The target is a YdeI/OmpD-associated family protein from Lactobacillaceae, and the site is a mostly helical patch of its surface. The binder is an antibody Fv.

Target sequence: MSTAPLSSFEKNIPAVTELLAVDAELQTFFVALTPGYQREWARFIFGTKAQATKERHIEVMKTVFRAGYKSKRAYDSRPDK

Starting design: VH: QVQLQESGPGLVKPSETLSLTCTVSGFSISNNVWHWVRQAPGKGLEWLGVILSSGFTIYNTPFTSRLTISVDTSKNQFSLKLSSVTAADTAVYYCARMPSLYFDHWGQGTLVTVSS VL: EIVLTQSPDFQSVTPKEKVTITCRASQSVNKFLHWYQQKPDQSPKLLIKHVSESASGIPSRFSGSGSGTDFTLTINSLEAEDAATYYCQQYLDMPITFGQGTKLEIK

Modelled complex:
Amino acid sequence: MSTAPLSSFEKNIPAVTELLAVDAELQTFFVALTPGYQREWARFIFGTKAQATKERHIEVMKTVFRAGYKSKRAYDSRPDK
Amino acid sequence: QVQLQESGPGLVKPSETLSLTCTVSGFSISNNVWHWVRQAPGKGLEWLGVILSSGFTIYNTPFTSRLTISVDTSKNQFSLKLSSVTAADTAVYYCARMPSLYFDHWGQGTLVTVSS
Amino acid sequence: EIVLTQSPDFQSVTPKEKVTITCRASQSVNKFLHWYQQKPDQSPKLLIKHVSESASGIPSRFSGSGSGTDFTLTINSLEAEDAATYYCQQYLDMPITFGQGTKLEIK
Repeated sequence: MSTAPLSSFEKNIPAVTELLAVDAELQTFFVALTPGYQREWARFIFGTKAQATKERHIEVMKTVFRAGYKSKRAYDSRPDK
Repeated sequence: QVQLQESGPGLVKPSETLSLTCTVSGFSISNNVWHWVRQAPGKGLEWLGVILSSGFTIYNTPFTSRLTISVDTSKNQFSLKLSSVTAADTAVYYCARMPSLYFDHWGQGTLVTVSS
Repeated sequence: EIVLTQSPDFQSVTPKEKVTITCRASQSVNKFLHWYQQKPDQSPKLLIKHVSESASGIPSRFSGSGSGTDFTLTINSLEAEDAATYYCQQYLDMPITFGQGTKLEIK
């Protein structure tokens, strides 16, 4: 997994938007996030090399969004066990 | 066939609340993204806001204090309320569907006039 | 907020001519740029999505091109029914914004 800085993933934000095209609600949710949240998600997905890891991280992101959380940190810390 | 139809009063008094409903047929409201857009007479298109089936909303900045968009999945409808209206809110109001960052279906539009 | 500036605001055109309409964004919108046609007293109709992809049922004389900040809608061999106002729209970022519109009239 890459430890590159968040700013280096700015260029990957459009690719996250494109991969969500099959689910209009998730795509809209992502585009409504601040650039900071968007860069974090872009790094979470594109900061990995293995395709299988990338696919798992995409599904994590979708799960987090469906639960109404803007970041994995907030989702992991949610009061509901 | 997909249809979106706006309904509501065409005349609203200043300072009161403009209230519109969009009835959707041909699609389930729960699997789509729904927007309100308006157009003042002779003017361009202005995006108002969006609602997801979860109830999550985003409003254009000038409207954040006055606009409420809601969804009623049981009626396959979503609605708009704009409070404290003035003559500047006179416009044709459109509901629209967004499948992937563009609007592919629009309602016919309904003119709302704000006048004493 | 991303501002979209269209050119021209208005153009009187002759049938069968090639017409170009431009849309310039105040910052890059990547390929999240779309075009609509609005005829008098009608709702907008999607023409082109994602810069260059024609919407269903749109005549082949309509095409789109561009990237980043500069985009063009082209009508090859204009027809009388193409008299309308044309809008570009972006959704790279909130809020969703439209260009101010380009009105085409037939000479």

Numbering is sequential along each chain. The site offers polar groups at E18, E25 and Q27, and nonpolar surface at P14, F29, V31 and A32. All structures and binding effects here are computed predictions, not measurements. Each mutant is made from, and compared with, the template, meaning the best design so far.

## Heavy-chain S100K

What happens when lysine replaces serine in CDR-H3? S100K is predicted to be very harmful. The serine hydrogen-bonds to target Q27, whereas the mutant cannot be placed reliably on the target. A long, charged side chain probably does not fit here.

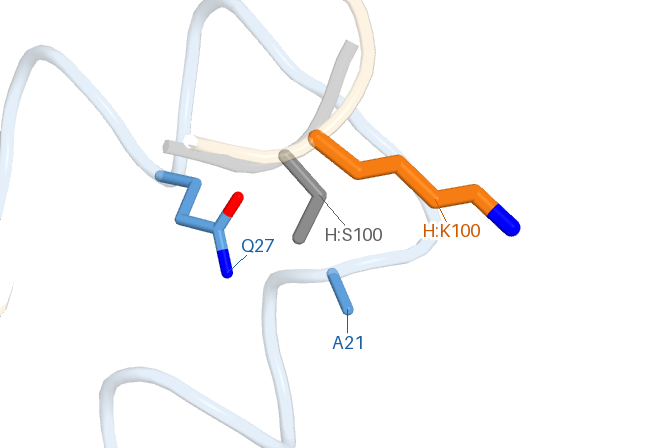
Heavy-chain S100K, with the old side chain gray, the new one orange, and target A21 and Q27 blue. The close-ups each come from a single predicted structure, whose polar contacts are dashed; only those that persist from model to model count as bonds in the text.

## Heavy-chain L101I

Can isoleucine stand in for the neighbouring leucine? The prediction is that L101I does great harm. Leucine rests against target Q27, but with isoleucine no convincing complex forms. Since the two are isomers, shape seems to matter: isoleucine branches closer to the backbone.

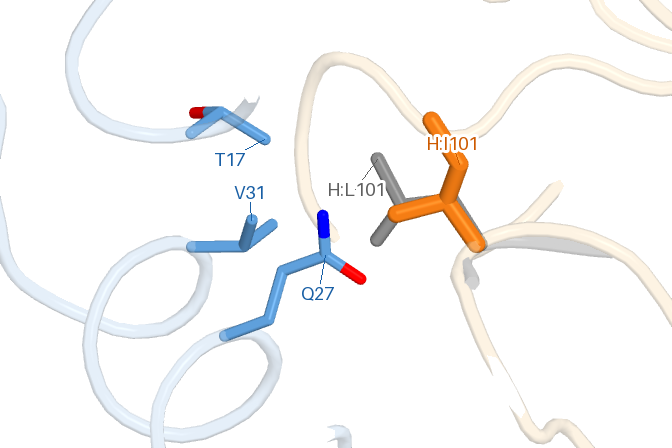
Heavy-chain L101I with target T17, Q27 and V31.

## Heavy-chain I58R

How does arginine fare in place of a CDR-H2 isoleucine? I58R is predicted to be helpful, and this mutant becomes the template. Isoleucine lies against target A32, which heavy-chain F56 touches after the mutation. The arginine sits near target K70, a like charge, so its own contacts do not explain the gain.

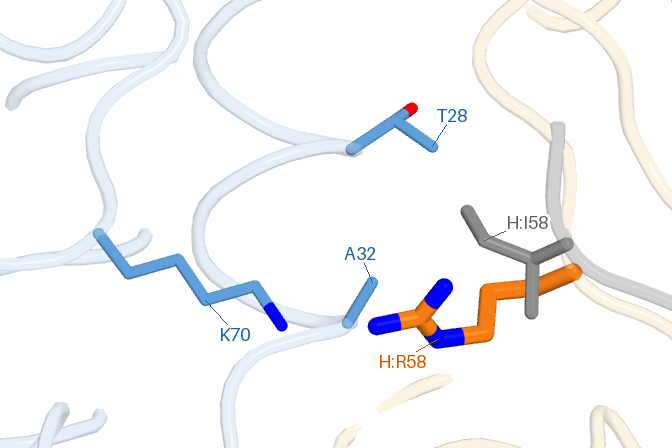
Heavy-chain I58R with target T28, A32 and K70.

## Light-chain Y91G

What if a CDR-L3 tyrosine loses its whole side chain? Y91G is modelled as helpful and is carried forward. Tyrosine leans on target V31, which glycine only grazes. In the heavy chain, L101 now reaches target V31, L52 meets target F29, and R58 leaves target K70 to hydrogen-bond with the backbone of target A32. Removing the ring may let the heavy chain settle closer.

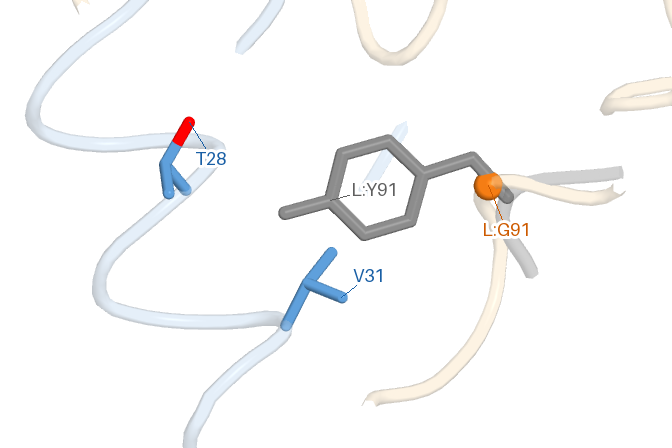
Light-chain Y91G with target T28 and V31.

## Heavy-chain L52F

What does phenylalanine do in place of leucine in CDR-H2? L52F is expected to be very harmful. Both residues touch target E25, T28 and F29, but heavy-chain V33 loses target A24 and heavy-chain F56 loses target A32. The larger ring may wedge its neighbours away.

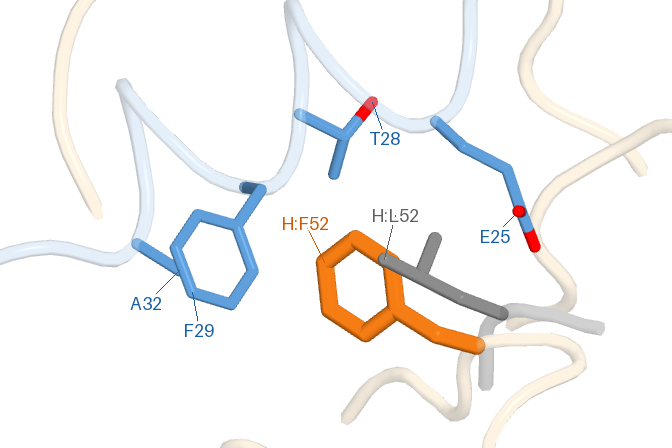
Heavy-chain L52F with target E25, T28, F29 and A32.

## Heavy-chain S53G

Does it matter if the adjacent serine becomes glycine? S53G is predicted to be harmless, but brings no gain, so the template keeps serine. The side-chain hydrogen bond to target E25 disappears while the backbone one survives, and heavy-chain L52 loses target F29. A new backbone bond from heavy-chain S54 to target E25 may compensate.

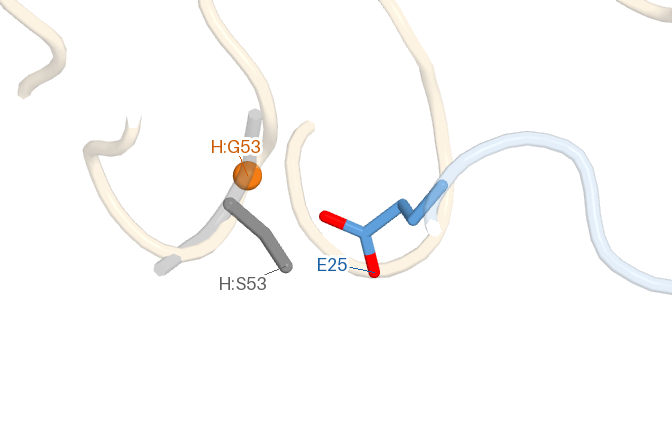
Heavy-chain S53G with target E25.

## Heavy-chain L52A

How about alanine at position 52 of CDR-H2? Severe harm is predicted for L52A. Leucine spans target E25, T28 and F29, and without it the binder finds no dependable position. Taken with the phenylalanine mutant, this suggests a space suited to leucine's size and shape.

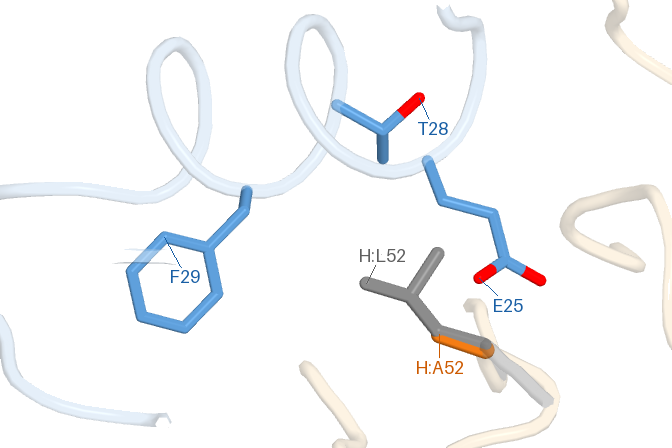
Heavy-chain L52A laid onto the template's pose, with target E25, T28 and F29.

## Heavy-chain L101G

What follows when the CDR-H3 leucine becomes glycine? L101G is computed to be very harmful. In this template leucine covers target Q27 and V31, while the mutant's placement is uncertain. Glycine offers no side chain for packing and may also loosen the loop.

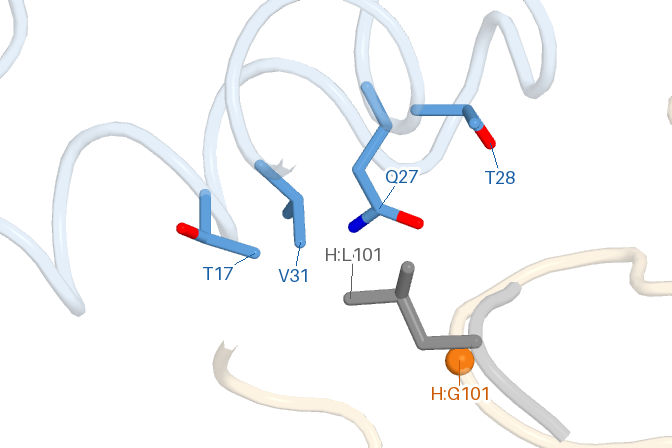
Heavy-chain L101G with target T17, Q27, T28 and V31.

## Light-chain F32S

Can serine replace the phenylalanine in CDR-L1? F32S is predicted to be harmless, and the template stays as it is. The ring lies against target T17 and E18, whereas serine makes no lasting contact. Heavy-chain S100 also loses its hydrogen bond to target Q27, so both that bond and the ring appear dispensable.

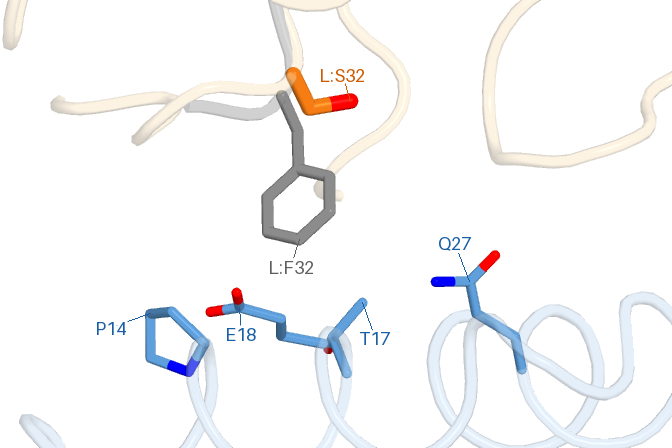
Light-chain F32S with target P14, T17, E18 and Q27.

## Heavy-chain F56Y

What does adding a hydroxyl to the CDR-H2 phenylalanine change? F56Y is modelled as neutral and is not kept. Tyrosine touches target F29 and A32 just as phenylalanine does, which suggests that the shared ring does the work.

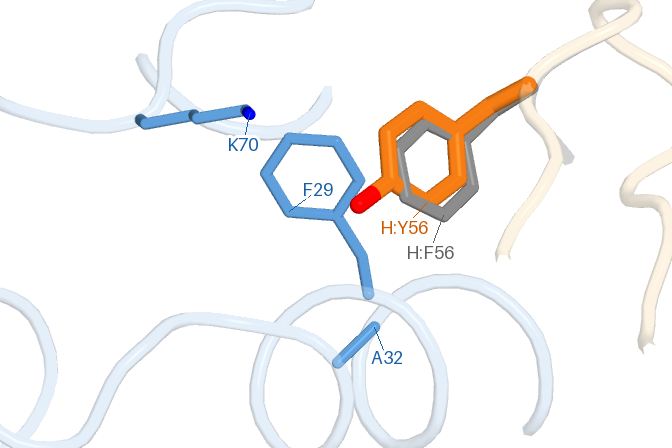
Heavy-chain F56Y with target F29, A32 and K70.

## Light-chain D93I

What comes of trading a CDR-L3 aspartate for isoleucine? D93I is predicted to be helpful and joins the template. Either residue only brushes target V31, so the contacts give no clear reason. Removing a charge beside a nonpolar patch is one possibility.

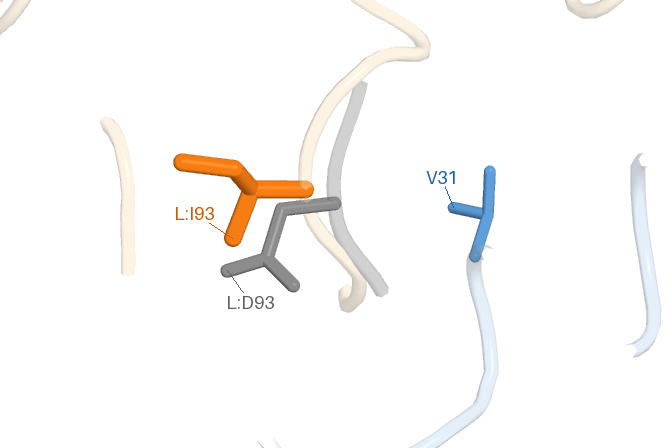
Light-chain D93I with target V31.

## Heavy-chain F56E

How does glutamate do at position 56 of CDR-H2? F56E comes out as harmful in the prediction. Phenylalanine covers target F29 and A32, but glutamate keeps only F29, and heavy-chain L52 loses target E25. A carboxylate is probably a poor partner for this nonpolar surface.

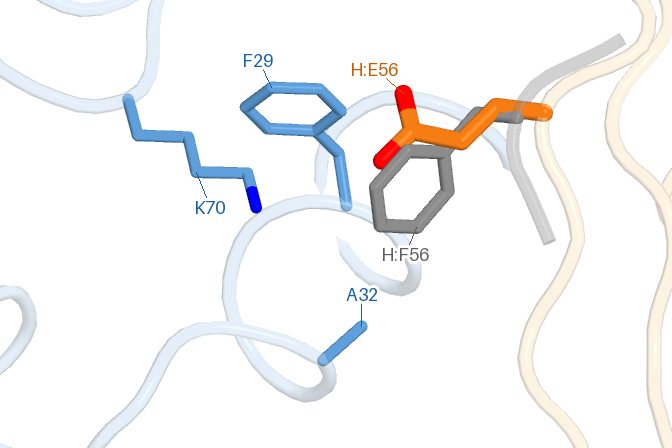
Heavy-chain F56E with target F29, A32 and K70.

## Heavy-chain V33H

What if histidine takes the place of valine in CDR-H1? V33H is predicted to be very harmful. Valine nestles against target A24, E25 and T28, while histidine touches T28 alone. Heavy-chain N31 also loses its backbone hydrogen bond to target E25, and heavy-chain M98 parts from target T28. The bulkier, more polar ring likely disturbs a close fit.

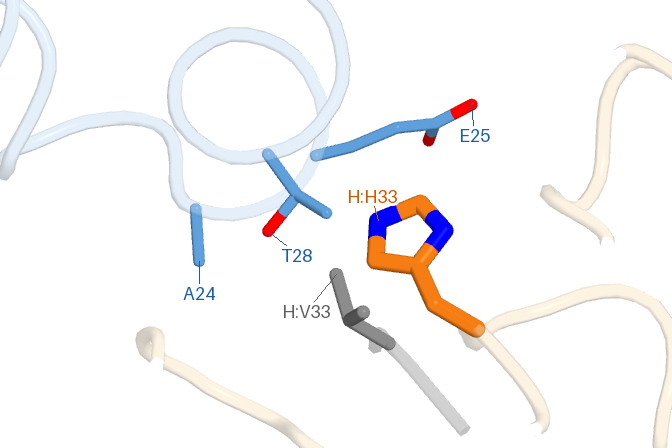
Heavy-chain V33H with target A24, E25 and T28.

## Light-chain K31S

Does changing the CDR-L1 lysine to serine make a difference? K31S is expected to be harmless, leaving the template unchanged. Lysine lies along target E18, which serine scarcely reaches. Despite the opposite charges, the lysine–glutamate pairing seems to add little.

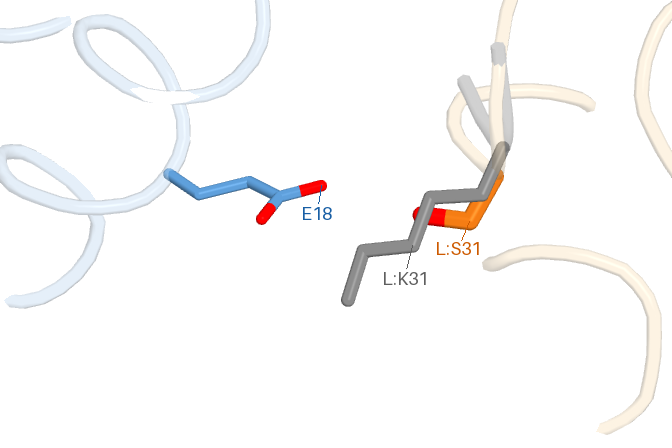
Light-chain K31S with target E18.

## Light-chain F32N

How does asparagine compare with phenylalanine in CDR-L1? The prediction for F32N is neutral, and it is not adopted. The ring here meets target P14, T17 and E18. Asparagine holds no steady contact, and light-chain K31 lets go of target E18. As with serine, this edge of the interface appears forgiving.

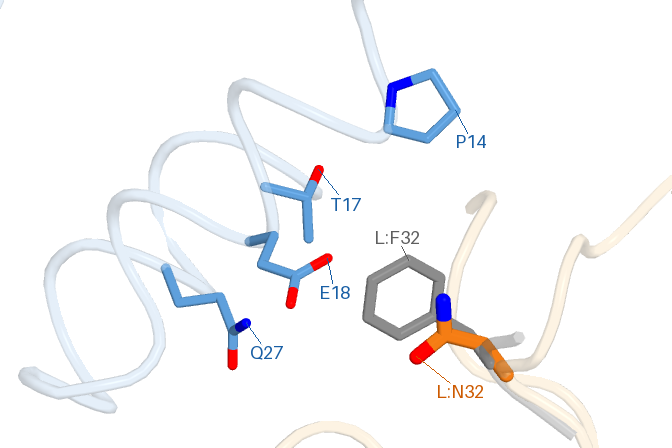
Light-chain F32N with target P14, T17, E18 and Q27.

## Heavy-chain N31G

What happens when a CDR-H1 asparagine becomes glycine? N31G is predicted to be harmless, and the template retains asparagine. Both residues hydrogen-bond to target E25 through the backbone, which is presumably why the side chain matters little.

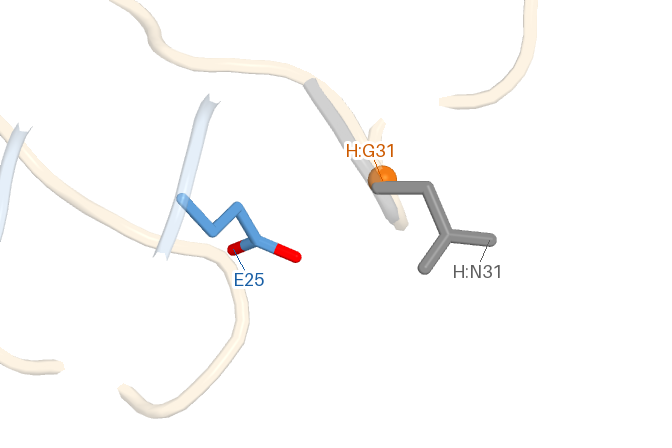
Heavy-chain N31G with target E25.

## The design and its interface

The best design combines heavy-chain I58R with light-chain Y91G and D93I, and it is predicted to be far better than the start.

Its sequence: VH: QVQLQESGPGLVKPSETLSLTCTVSGFSISNNVWHWVRQAPGKGLEWLGVILSSGFTRYNTPFTSRLTISVDTSKNQFSLKLSSVTAADTAVYYCARMPSLYFDHWGQGTLVTVSS VL: EIVLTQSPDFQSVTPKEKVTITCRASQSVNKFLHWYQQKPDQSPKLLIKHVSESASGIPSRFSGSGSGTDFTLTINSLEAEDAATYYCQQGLIMPITFGQGTKLEIK

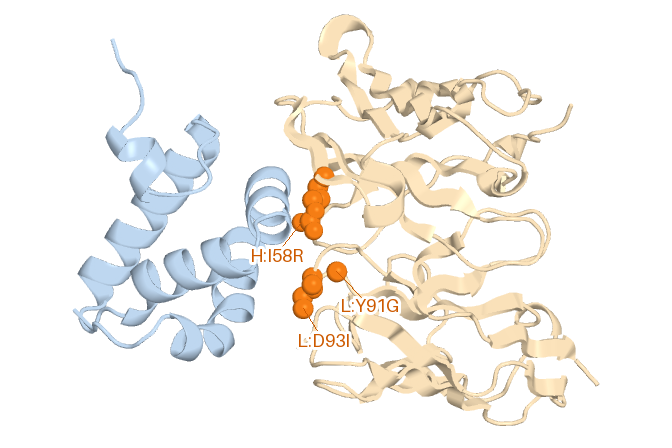
The whole final complex, with the target pale blue, the binder pale orange, and side chains that differ from the start as orange spheres.

The predictions favor an interface carried by closely fitted heavy-chain residues on the target stretch from A24 to A32. In the heavy chain, that means a compact valine at 33, leucines at 52 and 101, a small serine at 100, and an aromatic ring at 56 over target F29 and A32. Arginine is preferred to isoleucine at heavy-chain 58, where it can hydrogen-bond to the target backbone. Heavy-chain 31 and 53 meet target E25 through their backbones, and each tolerates glycine.

In the light chain, the predictions favor glycine over tyrosine at 91 and isoleucine over aspartate at 93, both near target V31, while 31 and 32 accept smaller polar residues. The changes they warn against lie in the heavy chain: a bulky ring at 33, a much larger or smaller residue at 52, a negative charge at 56, a long positive side chain at 100, and reshaping or removing the leucine side chain at 101.